User: The target is a bacterial RCK N-terminal domain-containing protein, possibly just one domain of it: METFLILGAGRFGSLALQRILARKKVPRLVVVDRDGHVLEKRRENSVETVEQDAIDFLLHYPGLGSEWIVPAIPVHVAFAWLCRQLARKGAVTQLAVPSILDQKVPNSLRAKTGALYASFATFRCPDDCDEPEESCTVTGEVREADLFDVVRNIEVEGYVTLVVRSHQLAPGVGGYQLSVLWRLLEEARSTEKDILVATACRCHGVIDALRWEPTR

The starting design is a 68-residue minibinder: MNEGKTREELIEILKEMFEEYGIDPDEFIEKIKQELTKTEMRKLIVIAKHMHSPDEIIFMLNEILGEN

Predicted structure:
């Protein structure tokens, strides 16, 4: 049985819920939001609700690793979670993504926080794309590159690049398994370099950067 | 794609996109006018067009415009 952890119960968390429920096999659904009033509308049809901050929820969730995380809050979830995990045993500093990356990803747009957004302008992934291995379902053409692979291959001196691939779980709904975050943390702890953390699907993504100074 | 468009044309494209996604254009459009160049508006349109979640778009807008 698949378990989906929908982080956020606002308009877009509700859309994710509806679209995942429209799948043939009804999974276990857990919807997380800080606002109990928003959650009251979601309690029917085998939907569990949790009134809690979404990152706090993930930090303490006793999962098996196979659960799907569905980010539906205005936070770079993987980055925020990783920062919280690393901060348990050291100092964490958010860094601006190095400016050289503006040239290494397509259609880059830099945020004032130092995060870097990217997108392939020529990809038109439909909401219901089944993600065929070698081609786009809309055009039938072989896809030249997937953004998560482009980012994964970036080499910047002094940095390791860690990528969380977002999978299309339903039309307009992206997510990744909890075990991916566990591997992200393991990889982050295994380096003395600064860390680039990206979440990306085939066509768009976001990159953040951090420095971790572990305690002794 | 949008290379020959004026700032006003780009702003109208952004308003239309926000409305299509259910995002209140009044929340962001004035800051976009004040803070983004034409090139940045074109990139924003491209990135937002390929995002499938309005939450992702709103988060990106707050990150780019400095409102969190």
């Amino acid at each position: 049985m698949e378990t989906f952890l929908i982080l956020g119960a606002g308009r877009f968390g509700s859309l994710a819920l509806q679209r995942i429920l429209a799948r043939k096999k009804v999974p276990r659904l857990v919807v997380v939001d800080r606002d109990g009033h928003v959650l009251e509308k979601r309690r029917e049809n085998s939907v569990e609700t949790v009134e809690q901050d979404a990152i706090d929820f993930l930090l303490h969730y006793p999962g098996l690793g196979s659960e799907w995380i569905v980010p539906a809050i205005p936070v770079h979830v993987a980055f925020a979670w990783l920062c919280r995990q690393l901060a348990r045993k050291g100092a964490v500093t958010q860094l601006a993504v190095p400016s050289i990356l503006d040239q290494k990803v397509p259609n880059s747009l830099r945020a004032k926080t130092g995060a870097l957004y990217a997108s392939f302008a020529t990809f038109r992934c439909p909401d219901d794309c089944d993600e065929p291995e070698e081609s786009c379902t809309v055009t039938g053409e072989v896809r030249e590159a997937d953004l998560f692979d482009v980012v994964r291959n970036i080499e910047v001196e002094g940095y390791v690049t860690l990528v969380v691939r977002s999978h299309q779980l339903a039309p307009g709904v992206g997510g990744y398994q909890l075990s991916v975050l566990w591997r992200l943390l393991e990889e982050a702890r295994s380096t003395e370099k600064d860390i680039l953390v990206a979440t990306a699907c085939r066509c768009h993504g976001v990159i953040d950067a951090l420095r971790w100074e572990p305690t002794r | 794609m949008n290379e020959g468009k004026t700032r006003e044309e780009l702003i109208e494209i952004l308003k239309e996109m926000f409305e299509e996604y259910g995002i209140d254009p009044d929340e962001f459009i004035e800051k976009i006018k004040q803070e983004l160049t034409k090139t940045e508006m074109r990139k924003l349109i491209v990135i937002a067009k390929h995002m499938h979640s309005p939450d992702e778009i709103i988060f990106m807008l707050n990150e780019i415009l400095g409102e969190n």

What is the site like?

Reply: It includes the target's strand residues Leu109, Ala111, Tyr117, Ser119 and His204, helical Phe12, and loops carrying Pro71 to Val75, Lys112, Phe123 and Arg124. The starting binder has no reliable placement there. All structures and outcomes here are computed, reflecting predicted interface quality without experimental support. Each candidate is compared with the parent, the best design so far.

User: What does p.Glu40Phe + p.Ile47Phe do in binder helix 3?

Reply: It ranks worse, so the parent stays. Neither design docks convincingly, leaving no contacts to explain the result.

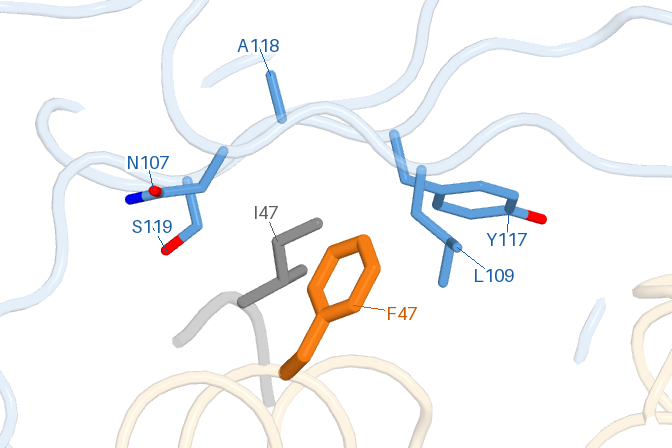
The p.Ile47Phe edit, with the old side chain gray, the new one orange, and target residues including Leu109, Tyr117 and Ser119 blue. Only one of the repeated predictions is pictured each time, with dashes for its possible hydrogen bonds; the description keeps to bonds found in a majority of the models.

User: And p.Leu44Glu, in the same helix?

Reply: It is a predicted loss and is dropped. A charge replaces a hydrophobic side chain, but placement remains uncertain, and so does the cause.

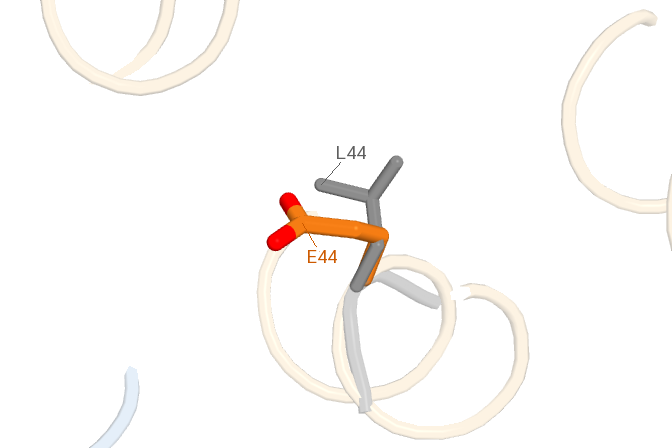
The p.Leu44Glu edit, with the old binder laid onto the new pose and no target residue near enough to draw.

User: What about p.Glu35Gln + p.His52Lys, in helix 2 and the loop after helix 3?

Reply: This candidate ranks far better and becomes the parent. A credible pose appears, with binder Gln35 hydrogen-bonding to target Lys112, while binder Lys52 finds no lasting partner. Both edits shift the charge in the positive direction, which may matter, but neither can take the credit alone.

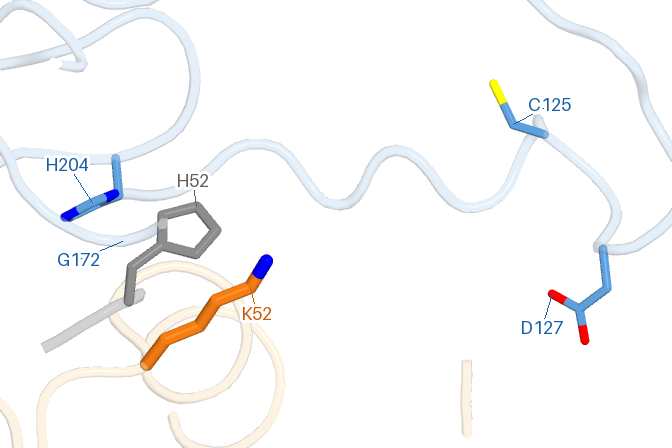
The p.His52Lys edit with target Cys125, Asp127, Gly172 and His204.

User: How does p.Gln35Tyr + p.Leu65Gln fare, in helices 2 and 4?

Reply: It is a large predicted loss and is discarded. In the parent, Gln35 and the Leu65 backbone both hydrogen-bond to target Lys112, whereas the candidate cannot be placed reliably. Either edit could be responsible.

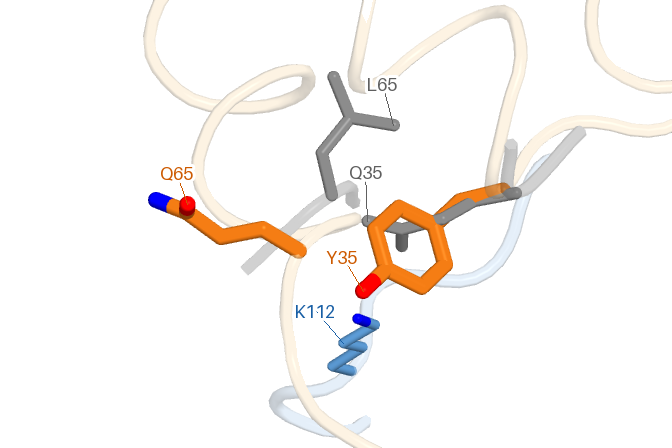
The p.Gln35Tyr + p.Leu65Gln candidate laid onto the parent's pose, with target Lys112.

User: What happens with p.His50Phe in helix 3?

Reply: It is predicted to be severely damaging, so His50 stays. That histidine hydrogen-bonds to target Ser119, Thr122 and the Phe120 backbone, and rests against Cys203 and His204. Phenylalanine's ring cannot make those bonds, which may be why the pose becomes uncertain.

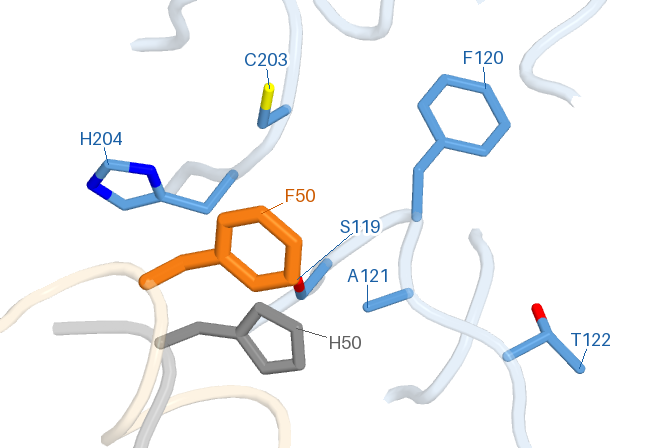
The p.His50Phe edit with target Ser119 to Thr122, Cys203 and His204.

User: And p.Ile64Val in helix 4?

Reply: It is a predicted gain and carries forward. Both side chains lie against target Leu109 and Ala111. The smaller valine may fit more comfortably, though the unchanged contacts do not establish that.

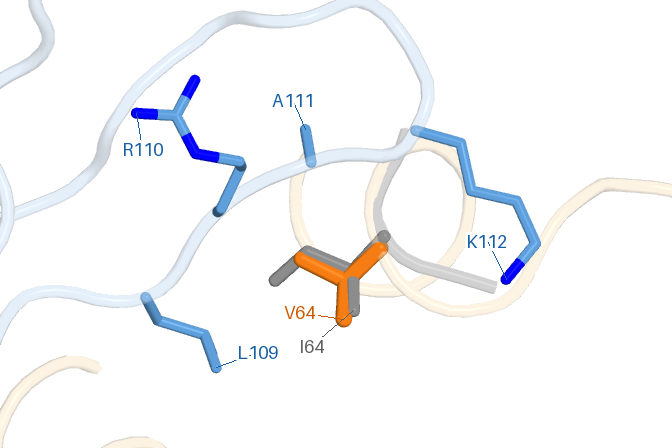
The p.Ile64Val edit with target Leu109 to Lys112.

User: What about its neighbour, p.Leu65Val?

Reply: It is predicted to be tolerated, ranking about level, and the parent keeps leucine. Either residue only grazes target Lys112, suggesting that this side chain contributes little to the interface.

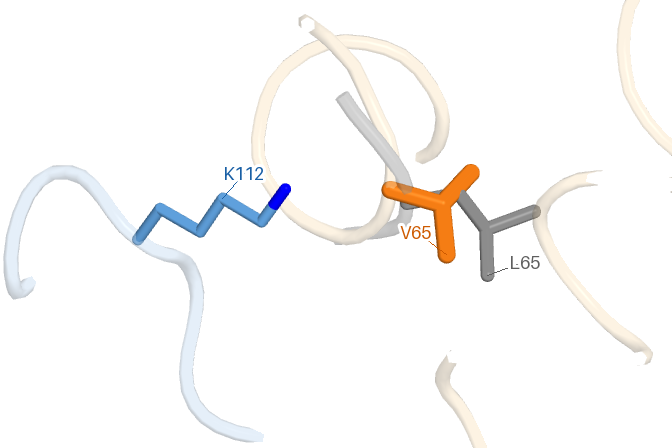
The p.Leu65Val edit with target Lys112.

User: What does p.Ser53Asn do in the loop before helix 4?

Reply: It ranks better and is kept. Asparagine preserves serine's contact with target Phe12 and adds a hydrogen bond to the Pro71 backbone, plausibly through its longer reach. Binder His50, Met51 and Pro54 also gain contacts with target Ala121, His204 and Phe12, respectively.

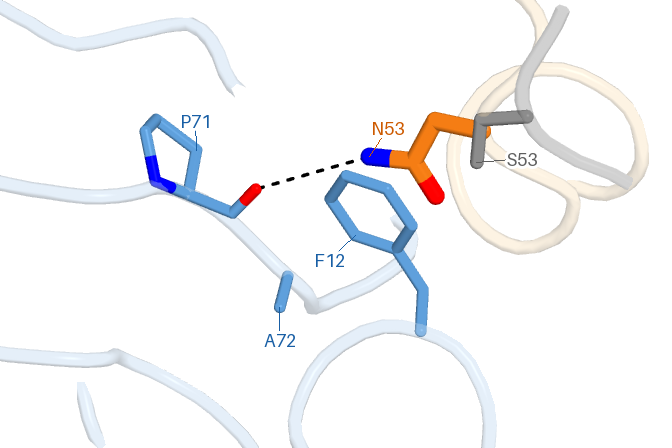
The p.Ser53Asn edit with target Phe12, Pro71 and Ala72.

User: And p.Met60Leu in helix 4?

Reply: It ranks far worse and is dropped. Both residues touch target Tyr117, and binder Val46 gains contacts with target Asn107 and Ser119. However, the binder loses Gln35's hydrogen bond to target Lys112, Ile47's contact with target Ala118, and His50's backbone hydrogen bond with target His204. Branched leucine may seat the binder differently from flexible methionine.

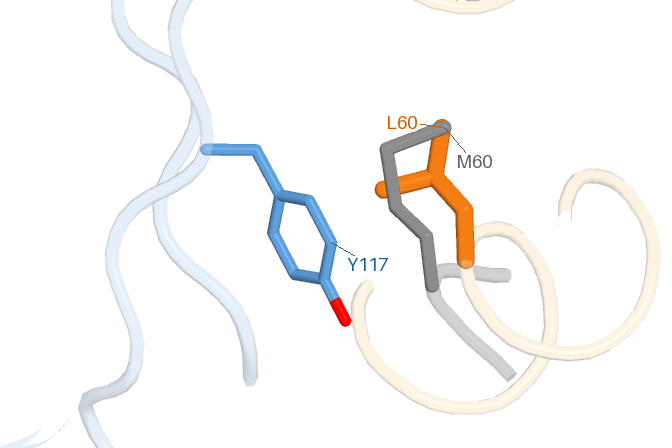
The p.Met60Leu edit with target Tyr117.

User: How does p.Lys49Trp fare in helix 3?

Reply: It is a large predicted loss, and the parent stands. Lysine has no consistent target partner, while tryptophan reaches target Phe123 and Arg124. Binder Glu20 gains a salt bridge to that arginine, and binder Val46 meets target Thr122. But binder His50, now touching target Cys125, loses its hydrogen bond to the Phe120 backbone, a disturbance that may outweigh the added packing.

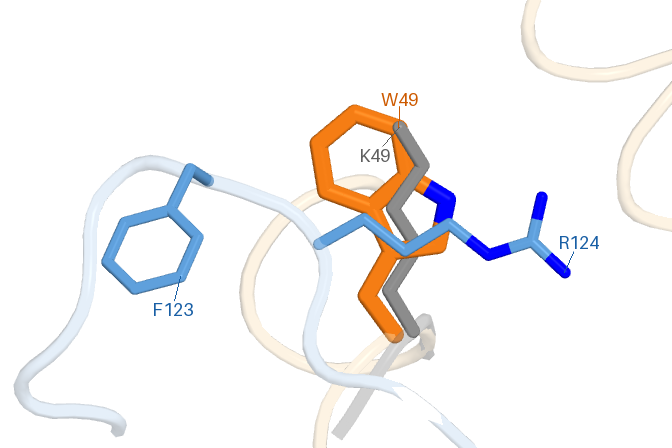
The p.Lys49Trp edit with target Phe123 and Arg124.

User: What about p.His50Ser + p.Phe59Asn, in helices 3 and 4?

Reply: The pair is predicted to be advantageous, and both carry forward. Binder Ser50 keeps the hydrogen bonds with target Ser119 and His204, giving up Phe120, Ala121 and Cys203. Binder Asn59 meets target Pro74 and Val75, as phenylalanine does. Binder Val46 and Ile58 gain contacts with target Asn107 and Pro74, respectively, while binder Ile47 leaves target Ala118. Binder Glu63 loses both a hydrogen bond to target Thr113 and a potentially repulsive approach to Asp208. The smaller residues may let the helices settle, but their contributions cannot be separated.

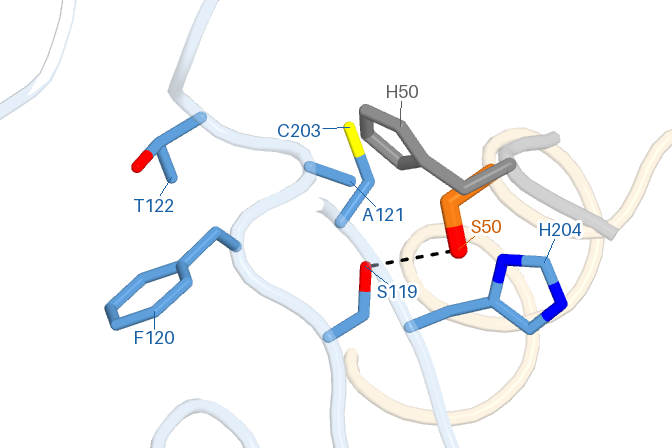
The p.His50Ser edit with target Ser119 to Thr122, Cys203 and His204.

User: And p.Asp55Tyr, early in helix 4?

Reply: It ranks worse, so aspartate stays. Tyrosine keeps the contacts with target Ala72, Ile73 and Pro74 and adds Phe12, so contacts do not explain the loss. Aspartate often stabilizes the start of a helix, which might matter here.

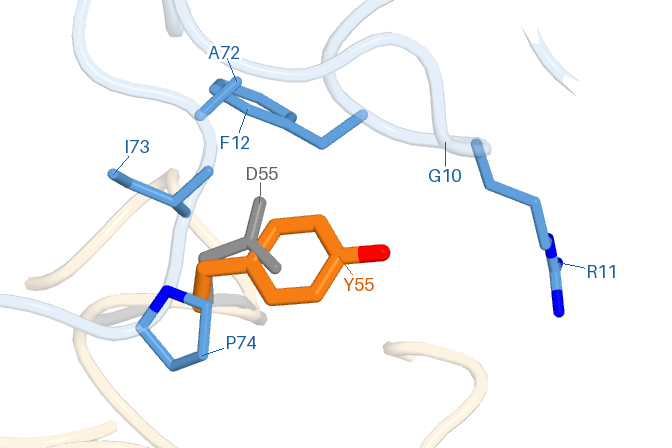
The p.Asp55Tyr edit with target Gly10 to Phe12 and Ala72 to Pro74.

User: What does p.Met60Phe do?

Reply: It is predicted to be damaging and is dropped. The ring reaches target Leu109 as well as Tyr117, but binder Met51 loses contact with target His204, and binder Ile58 with target Pro74. Its rigid bulk may lift other parts of the interface.

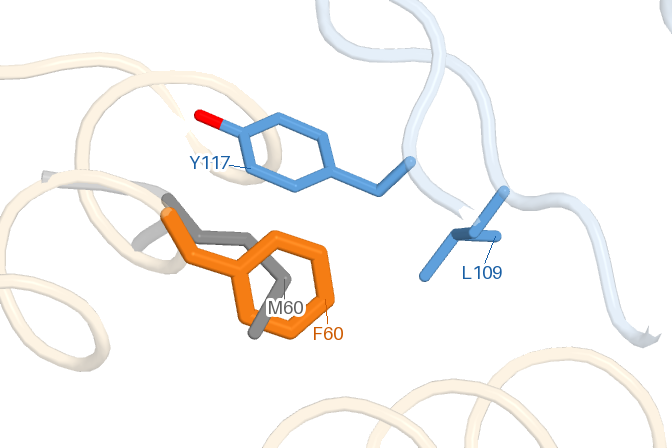
The p.Met60Phe edit with target Leu109 and Tyr117.

User: How about p.Lys43Met + p.Val64Ile, in helices 3 and 4?

Reply: This is a predicted loss, and neither edit is kept. Binder Met43 retains lysine's contact with target Asn107 and adds Leu109, but lacks its hydrogen bond to the Ser108 backbone. Binder position 64 keeps its partners, while Gln35 loses its bond to target Lys112. Isoleucine's earlier showing against valine suggests it shares the blame, though this pair isolates neither edit.

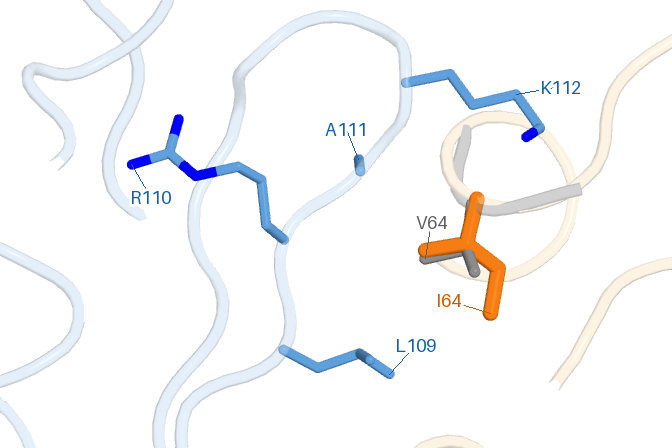
The p.Val64Ile edit with target Leu109 to Lys112.

User: And p.Met60His?

Reply: It ranks far worse, so methionine remains. The parent's Met60 lies against target Tyr117, while the candidate has no dependable pose. A polar ring probably suits this spot poorly, and all three replacements lack methionine's slender flexibility.

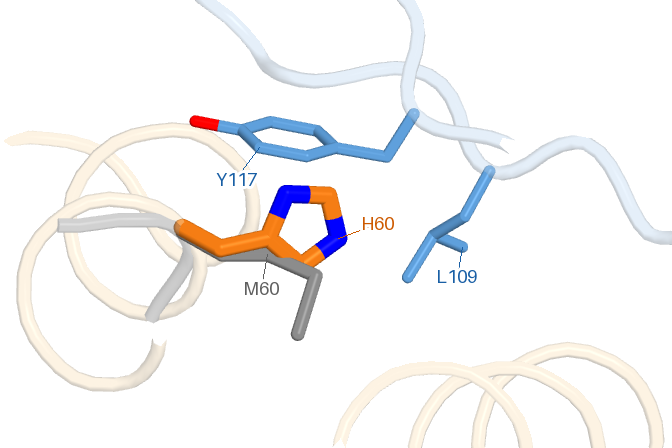
The p.Met60His candidate laid onto the parent's pose, with target Leu109 and Tyr117.

User: What does p.Lys49Trp do on the current parent?

Reply: Here it is a predicted gain and is kept. Tryptophan again replaces an unengaged lysine and meets target Phe123 and Arg124. Binder Val46 gains contact with target Thr122, and binder Asn53's bond to the target Pro71 backbone reappears, although binder Glu20 nears the like-charged target Asp127. The neighbouring Ser50 may accommodate tryptophan better than His50 does, but this parent also differs at position 59.

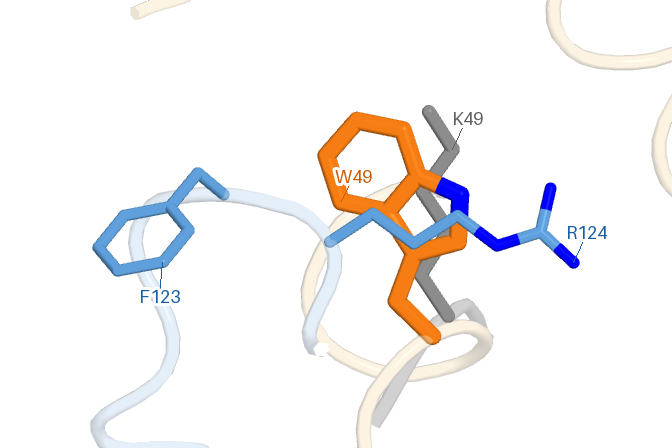
The p.Lys49Trp edit with target Phe123 and Arg124.

User: Which design ranks best overall?

Reply: That candidate, which ranks far better than the start and has a confidently predicted interface. It carries p.Glu35Gln + p.Lys49Trp + p.His50Ser + p.His52Lys + p.Ser53Asn + p.Phe59Asn + p.Ile64Val.

Its sequence is: MNEGKTREELIEILKEMFEEYGIDPDEFIEKIKQQLTKTEMRKLIVIAWSMKNPDEIINMLNEVLGEN

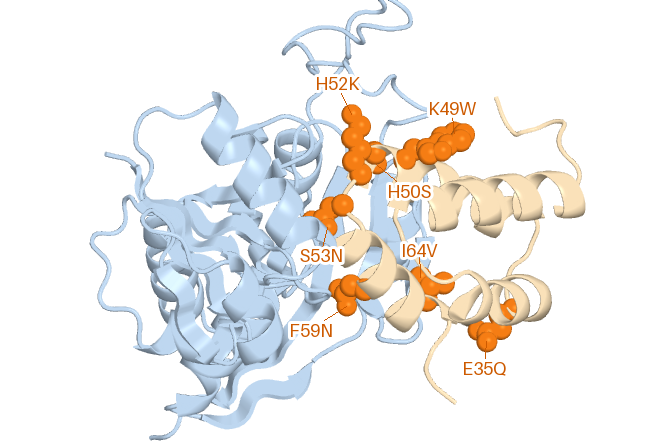
The whole final complex, with the target pale blue, the binder pale orange, and side chains that differ from the start as orange spheres.

User: What does this target want from a binder?

Reply: The predictions favor an interface built on binder helices 3 and 4 and their connecting loop. Hydrophobic Leu44, Ile47, Met51, Met60 and Val64 cover the target's Leu109, Ala111 and Tyr117, with flexible methionine preferred at 60 and compact valine at 64.

Around that patch, they favor hydrogen bonds: binder Lys43 to the target Ser108 backbone, Ser50 to target Ser119 and His204, and Asn53 to the target Pro71 backbone. Binder Trp49 adds aromatic packing against target Phe123 and Arg124, but is a predicted gain only in the parent carrying Ser50 and Asn59.

They disfavor leucine, phenylalanine or histidine at binder position 60, phenylalanine at 50, tyrosine at 55, and extra bulk that wins local contacts while disturbing established ones.